An arginine stands out from a helix of the target, an Xcc1710-like domain-containing protein from Pseudomonadota. Its long side chain offers a binder both a surface to lean on and a positive charge to pair with. The binder here is a 91-residue minibinder. All structures and outcomes below are computed predictions, with no experiment behind them.

Target sequence: MQIELNNIDPNINRIIAYSDDYFKLANKVIHSNLVISKDNLCEDLLTDNFQDFALQHLKKIMLWKPELILIGTGKTLNCPNEGWVDYANKKNIGLEIMSTGAACRSYNLLIDEGRNVVACLFLTKKN

Starting binder: MRLLRLFDRSDDDLRARAARVARRAGSRVDSEEEARAVAEQLAALFAEYGIPVRPETLEALIVGPGEPNSDVVAVVRVLLRAYELERRREQ

Computed backbone of the complex, before any changes:
């Protein structure tokens, strides 16, 4: 895959490729669920499965102070929890829940637009 | 700026129109040419509402791996959400 660097800061975390059991960044491959932003990443903030993800986990992600949180819930879209969306909105943080593929692509789009976004990405192998 | 008025009533209209474009074309996008056409339609639609997104960026999102149709709808929702939050911050 050829990566276009036009309008892209090379020091920003960007998801170059993904599959059922990994996320690929510029210089490493991550084989775990992943929380990522332009300048930070963490492999151990998410539950193993999206079904176990709860408000307490969302609150930890919100400490990164993004304008928008994307949750990639696995192979297909899972139903949003309206309580989580309302909670984040009260803190002026948007929350969107979608498939992991959509989340990866949306994350890259938003990073390219210079937005402060955090993506919580569940690998599709188990979700 | 006029973003607040655009997101009041026109947000619902934009969401409905974008969802129709995405759902109609994105449910079976079998080629890069089809993805480009959908991306251009979405970019033009967003431009009507003052939301600048390049067709090339949208095309990359549509042609990605997996089931591209659900991804197009999700991308539309994310873009609308991002501009809604920008509107709030400008208040």
């Amino acid at each position: 895959m050829q990566i276009e660097l036009n309008n892209i800061d090379p020091n920003i975390n960007r998801i170059i490729a993904y599959s059922d059991d990994y996320f690929k960044l510029a210089n490493k491959v991550i084989h775990s669920n992943l929380v990522i932003s332009k300048d930070n990443l963490c492999e151990d903030l998410l539950t193993d499965n999206f079904q176990d993800f709860a408000l307490q986990h969302l609150k930890k992600i919100m400490l990164w102070k993004p304008e928008l949180i994307l949750i990639g819930t696995g192979k297909t879209l899972n139903c949003p929890n309206e309580g989580w969306v309302d909670y984040a909105n009260k803190k002026n943080i948007g929350l969107e829940i979608m498939s992991t593929g959509a989340a990866c692509r949306s994350y890259n789009l938003l990073i390219d637009e210079g937005r402060n976004v955090v993506a919580c990405l569940f690998l599709t192998k188990k979700n | 700026m006029r973003l607040l008025r655009l997101f009041d009533r026109s947000d619902d209209d934009l969401r409905a129109r974008a969802a129709r474009v995405a759902r109609r074309a994105g449910s079976r996008v079998d080629s890069e040419e089809e993805a480009r056409a959908v991306a251009e339609q979405l970019a033009a639609l967003f431009a009507e509402y003052g939301i600048p997104v390049r067709p090339e960026t949208l095309e990359a999102l549509i042609v990605g791996p997996g089931e591209p149709n659900s991804d197009v709808v999700a991308v539309v929702r994310v873009l609308l959400r991002a501009y809604e939050l920008e509107r709030r911050r400008e208040q």

That arginine is the target's Arg105, initially paired with Asp71 on binder helix 4. Further along helix 4, Val78 rests against the target's Met98, Ser106 and Leu110, Arg77 and Arg81 pair with the target's Glu96, and Glu86 pairs with its Arg115. Binder helix 3 covers the target's Leu109. Every edit is made in the binder, and each variant is compared with the reference, the best design so far.

What happens on changing threonine 57 to asparagine in helix 3 and leucine 85 to phenylalanine in helix 4?

Result: The predicted effect is positive, and both edits enter the reference. Thr57 lay against the target's Leu109, whereas Asn57 hydrogen-bonds to its Glu113, a natural partner for an amide. Phe85 loses the leucine's contact with target Glu67. The binder shifts, bringing its Val53 and Arg54 backbone to Glu113 too. The asparagine looks the likelier contributor, but it is not tested alone.

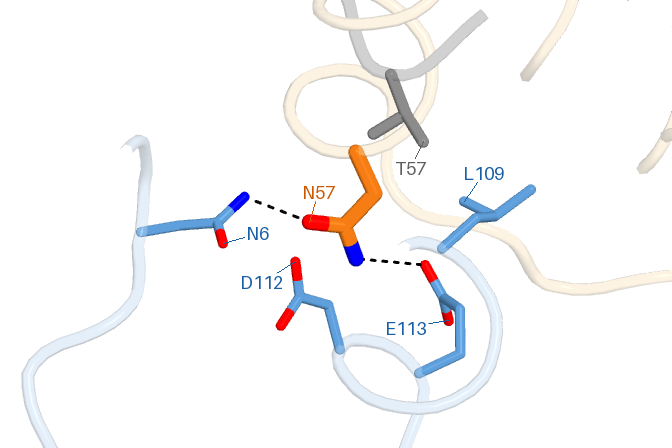
Threonine 57 to asparagine, with the old side chain gray, the new one orange, and target Asn6, Leu109, Asp112 and Glu113 blue. Only one of the repeated predictions is pictured each time, with dashes for its possible hydrogen bonds; the text counts only contacts that most of the models share.

How about arginine 20 to valine in helix 1, with glutamate 56 to serine in helix 3?

Result: The calculation disfavors this variant. Neither position holds the target before or after, yet the binder moves and its three links to target Glu113 disappear. Any influence of these edits seems indirect.

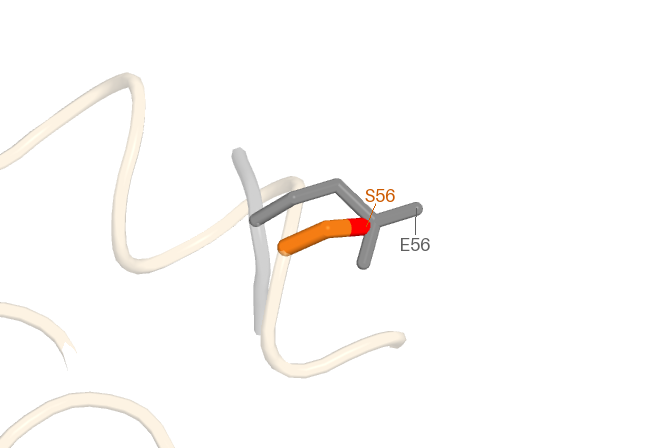
Glutamate 56 to serine, with no target residue close enough to draw.

Suppose we change asparagine 57 to aspartate and, in helix 4, asparagine 69 to proline and valine 75 to threonine?

Result: The combination is predicted to diminish binding. Asp57 gives up the hydrogen bond to target Glu113, plausibly because the two acids repel, and only grazes target Leu5. The more polar Thr75 loses the valine's contact with target Leu109. Position 69 has no lasting contact either way.

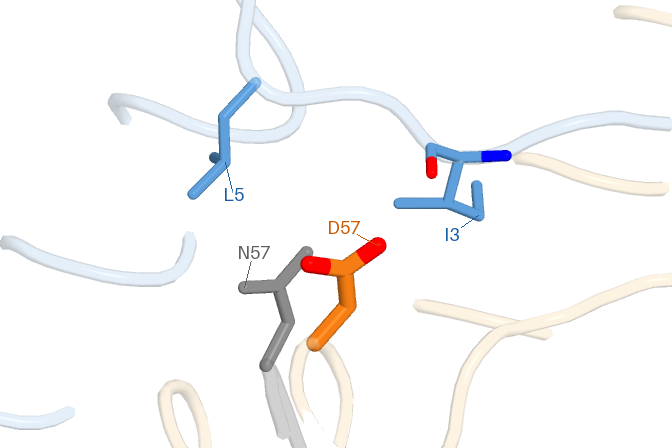
Asparagine 57 to aspartate, with target Ile3 and Leu5.

What follows from aspartate 71 to glutamate and tyrosine 83 to aspartate, both in helix 4?

Result: The predicted effect is strongly negative. Asp71 formed a salt bridge with target Arg105, and Tyr83 leaned on target Arg115. The variant cannot be placed reliably, so its contacts are unknown. A longer acid may fit poorly, or the lost aromatic ring may matter.

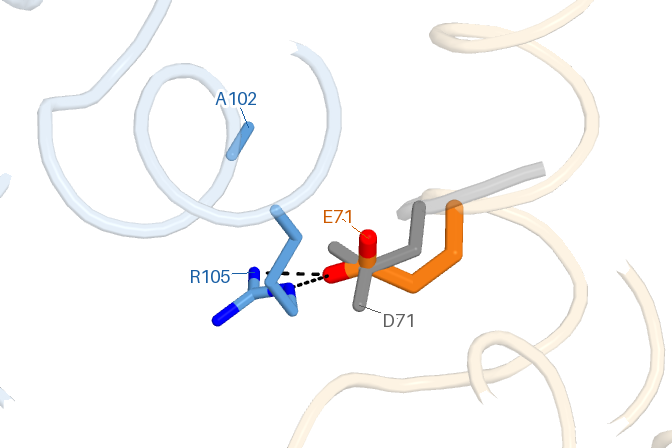
Aspartate 71 to glutamate, with target Ala102 and Arg105.

And if asparagine 57 to aspartate comes with aspartate 12 to glycine in helix 1?

Result: This pair is predicted to be damaging. Position 12 has no steady partner in either form, while Asp57 again lets go of target Glu113 as the binder shifts. Two variants now suggest that a negative charge is unwelcome here, though neither isolates it.

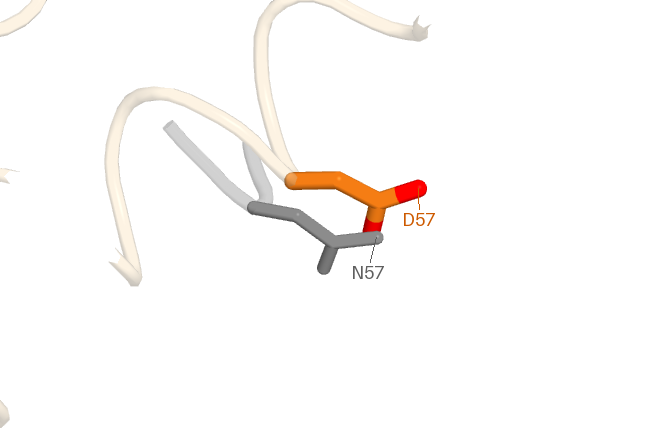
Asparagine 57 to aspartate, with no target residue within drawing range.

What does proline 65 to phenylalanine do, in the loop before helix 4?

Result: It is predicted to diminish binding sharply. Pro65 only brushed target Arg105, yet without it no dependable arrangement of the complex emerges. Proline restricts the backbone, so its value may lie in shaping the loop.

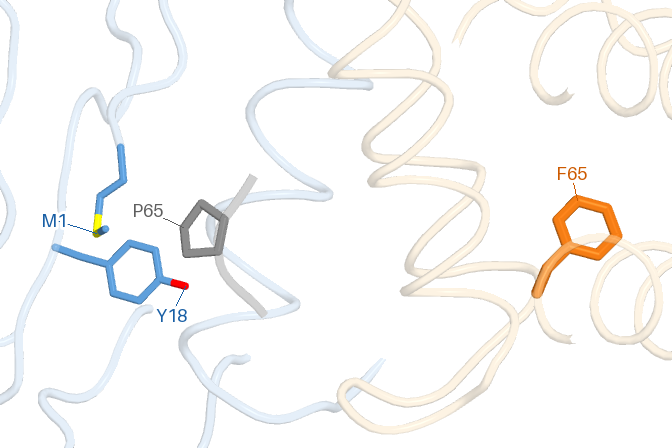
Proline 65 to phenylalanine, with target Met1 and Tyr18.

How do two loop edits fare, valine 53 to arginine and proline 65 to methionine?

Result: They are heavily disfavored by the calculation. Val53 sat against target Glu113, and an arginine might seem a good partner for that acid, but the model is too uncertain to show any pairing. Losing the proline could be explanation enough.

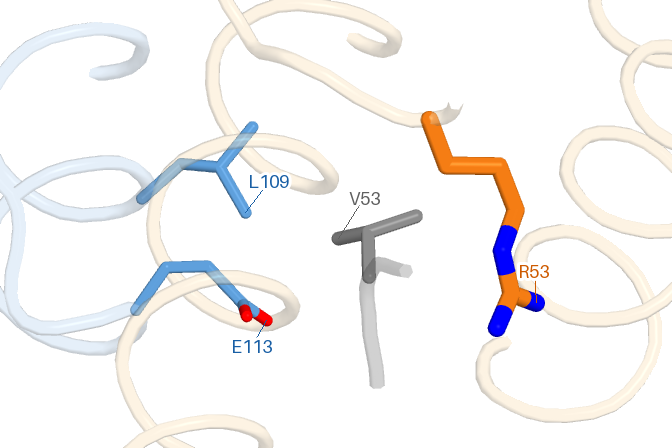
Valine 53 to arginine, with target Leu109 and Glu113.

What of arginine 77 to tyrosine and arginine 81 to tyrosine, one turn apart on helix 4?

Result: The edits are predicted to be severely damaging. Both arginines formed salt bridges with target Glu96, and Arg81 also lay along target Leu68 and Gly94. Neutral tyrosines cannot replace that charge pairing, which may be why the binder finds no convincing position.

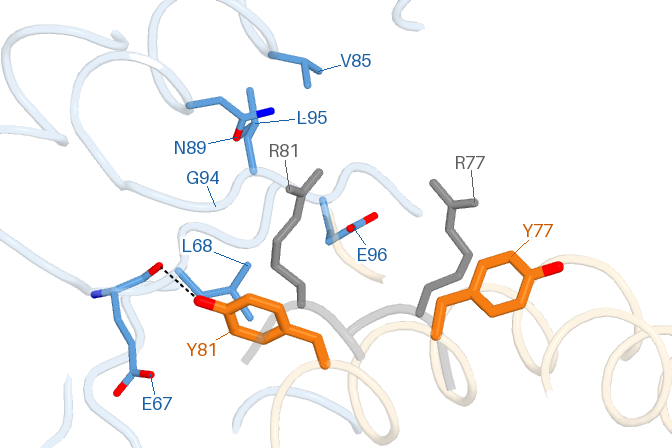
Arginine 77 to tyrosine and arginine 81 to tyrosine, with target residues including Leu68, Gly94 and Glu96.

Where does phenylalanine 85 to valine take us?

Result: This edit is predicted to boost binding, and it joins the reference. Val85 reaches target Glu67, where the phenylalanine had no stable contact. Binder Arg89 also gains hydrogen bonds to the backbone of target Pro66 and Asn92, although two contacts with target Leu109 lapse. The smaller side chain probably lets this end of helix 4 settle closer.

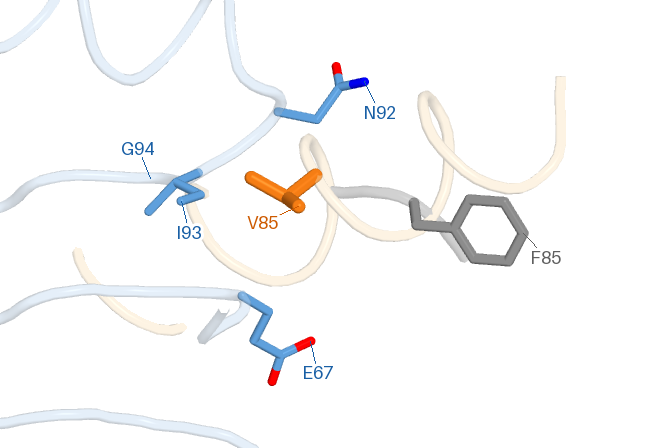
Phenylalanine 85 to valine, with target Glu67, Asn92, Ile93 and Gly94.

What would you expect from glutamate 56 to serine, proline 65 to glutamine and aspartate 71 to phenylalanine?

Result: The calculation strongly disfavors the trio. In the present reference, Glu56 touches target Asn6, and Pro65 meets target Met1, Gln2 and Arg105. Ser56 loses its contact and Gln65 merely skims Arg105. Phe71 lies against target Ala102 and Arg105 but cannot keep the salt bridge. Added packing elsewhere apparently fails to compensate.

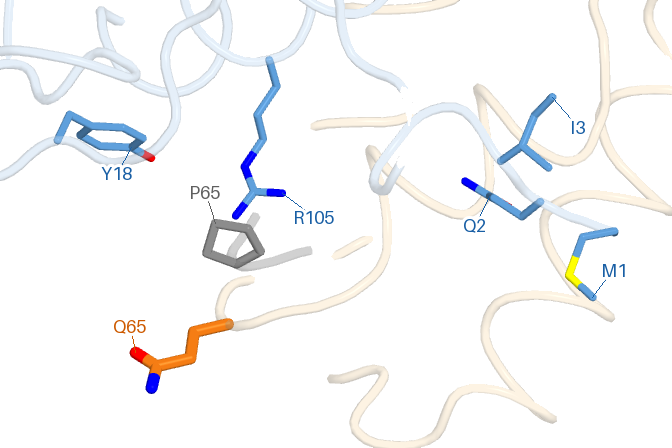
Proline 65 to glutamine, with target Met1, Gln2, Ile3, Tyr18 and Arg105.

How does leucine 61 to alanine in helix 3 combine with arginine 77 to methionine?

Result: The predicted effect is large and negative. Ala61 still touches target Leu109 and exchanges packing against target Arg105 for a backbone hydrogen bond. Met77 loses both the salt bridge to target Glu96 and a hydrogen bond to the backbone of target Ile97, and the binder shifts. The missing arginine is the more plausible cause.

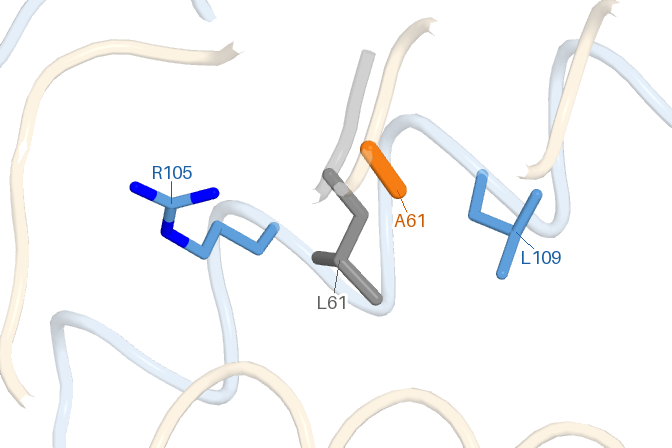
Leucine 61 to alanine, with target Arg105 and Leu109.

What about alanine 35 to isoleucine, in helix 2?

Result: It is predicted to be very damaging. Neither residue engages the target, and only the contact between binder Pro65 and target Arg105 is lost. The contacts do not explain so large an effect, though the extra bulk might disturb the binder's own fold.

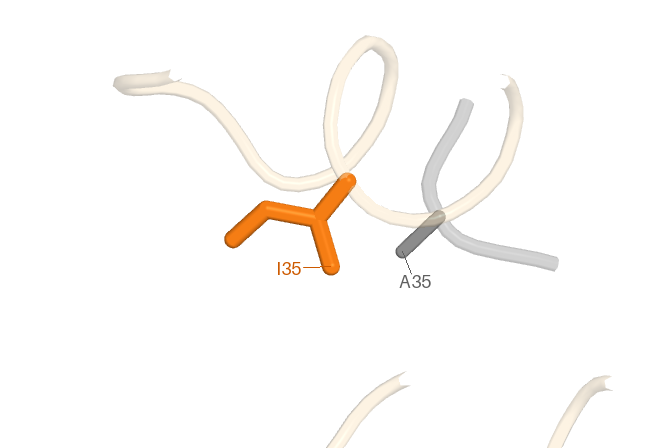
Alanine 35 to isoleucine, with no target residue near enough to show.

How does proline 65 to phenylalanine behave now that the reference carries Val85?

Result: Again the calculation disfavors it strongly. The proline's contacts with target Met1, Gln2 and Arg105 give way to a complex that cannot be modelled with confidence. A larger ring seems no substitute for a constrained backbone.

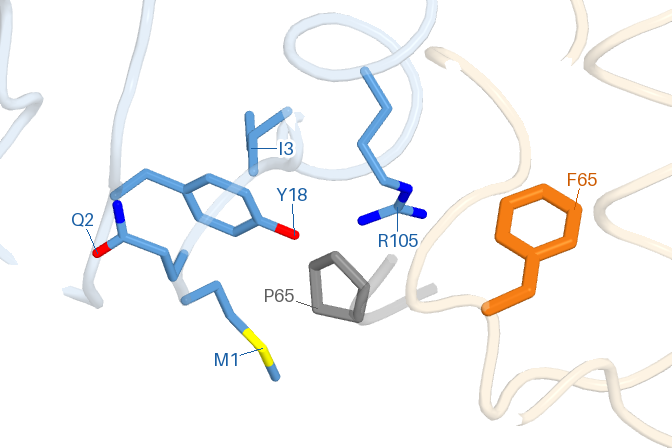
Proline 65 to phenylalanine, with target Met1, Gln2, Ile3, Tyr18 and Arg105.

What comes of arginine 88 to tyrosine, near the end of helix 4?

Result: The edit is predicted to diminish binding greatly. Arg88 rested on target Asn92, while Tyr88 finds no regular partner. The binder moves, and its distant Arg54 and Asn57 lose their hydrogen bonds to target Glu113. The flexible arginine may help seat the whole binder.

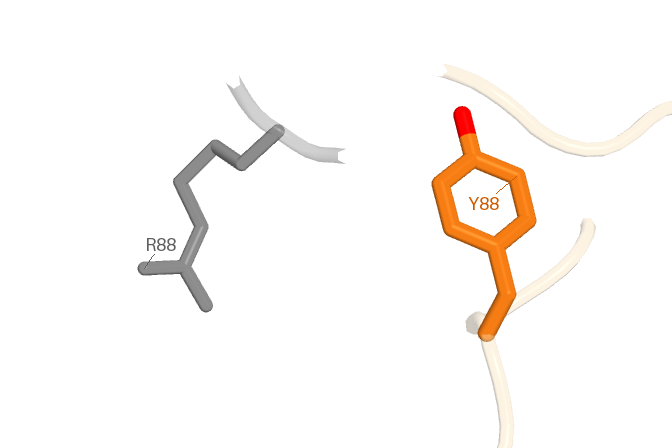
Arginine 88 to tyrosine, with no target residue close enough to appear.

What if glutamate 34 to glycine in helix 2 accompanies leucine 61 to alanine and valine 75 to methionine?

Result: The set is predicted to be advantageous, and all three edits are carried forward. Position 34 stays out of contact. Ala61 only grazes target Arg105 and Leu109, where the leucine packed, and Met75 keeps the valine's contact with Leu109. Binder Leu58 returns to Leu109, while Pro65 gains target Ala17 and trades packing against Arg105 for a backbone hydrogen bond. A smaller residue at 61 may make room for a longer one at 75, but no single edit can take the credit.

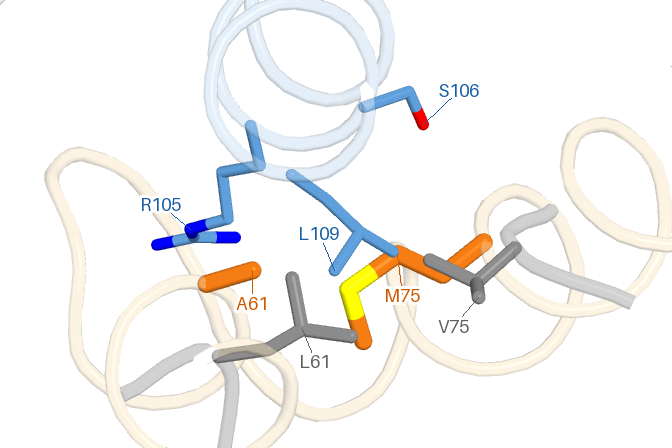
Leucine 61 to alanine and valine 75 to methionine, with target Arg105, Ser106 and Leu109.

How does serine 70 to glutamate fare, early in helix 4?

Result: Its predicted effect is negative, so the reference stands. Neither side chain keeps hold of the target, leaving the outcome unexplained by contacts.

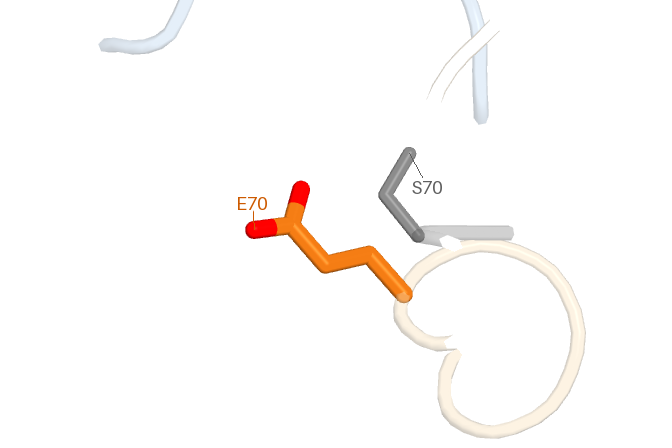
Serine 70 to glutamate, with no target residue near enough to draw.

The best design overall therefore carries glutamate 34 to glycine, threonine 57 to asparagine, leucine 61 to alanine, valine 75 to methionine and leucine 85 to valine. The calculation favors it over the start by a wide margin and models its interface confidently.

Final binder: MRLLRLFDRSDDDLRARAARVARRAGSRVDSEEGARAVAEQLAALFAEYGIPVRPENLEAAIVGPGEPNSDVVAMVRVLLRAYEVERRREQ

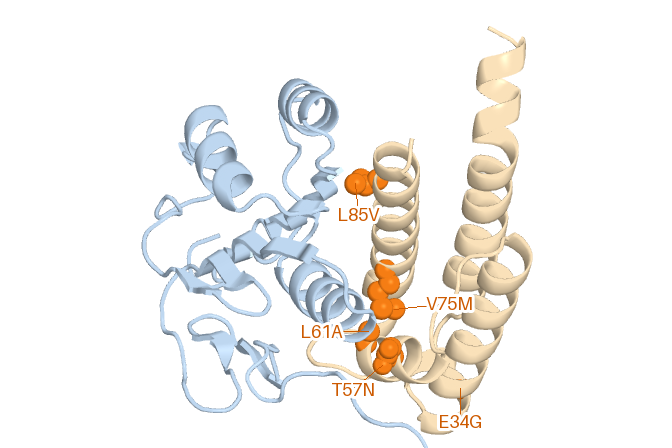
The final complex, with the target pale blue, the binder pale orange and the side chains that differ from the start as orange spheres.

So what does this target want from a binder? The predictions favor a helix 4 with complementary charges: Asp71 for target Arg105, Arg77 and Arg81 for target Glu96, and Glu86 for target Arg115. Hydrophobic side chains fill the middle, with binder Leu58, Met75 and Leu79 around target Leu109, and binder Val78 against target Leu70 and Leu110. At the edges, they favor a neutral amide at binder position 57 for target Glu113, proline at 65 in a loop whose backbone hydrogen-bonds to Arg105, and a compact valine at 85 followed by arginines at 88 and 89.

They disfavor aromatic residues at binder positions 65, 85 and 88, isoleucine at 35 and glutamate at 70. On the less direct evidence of combined edits, they also argue against an acid at 57 and against replacing the binder's salt-bridging Asp71, Arg77 or Arg81.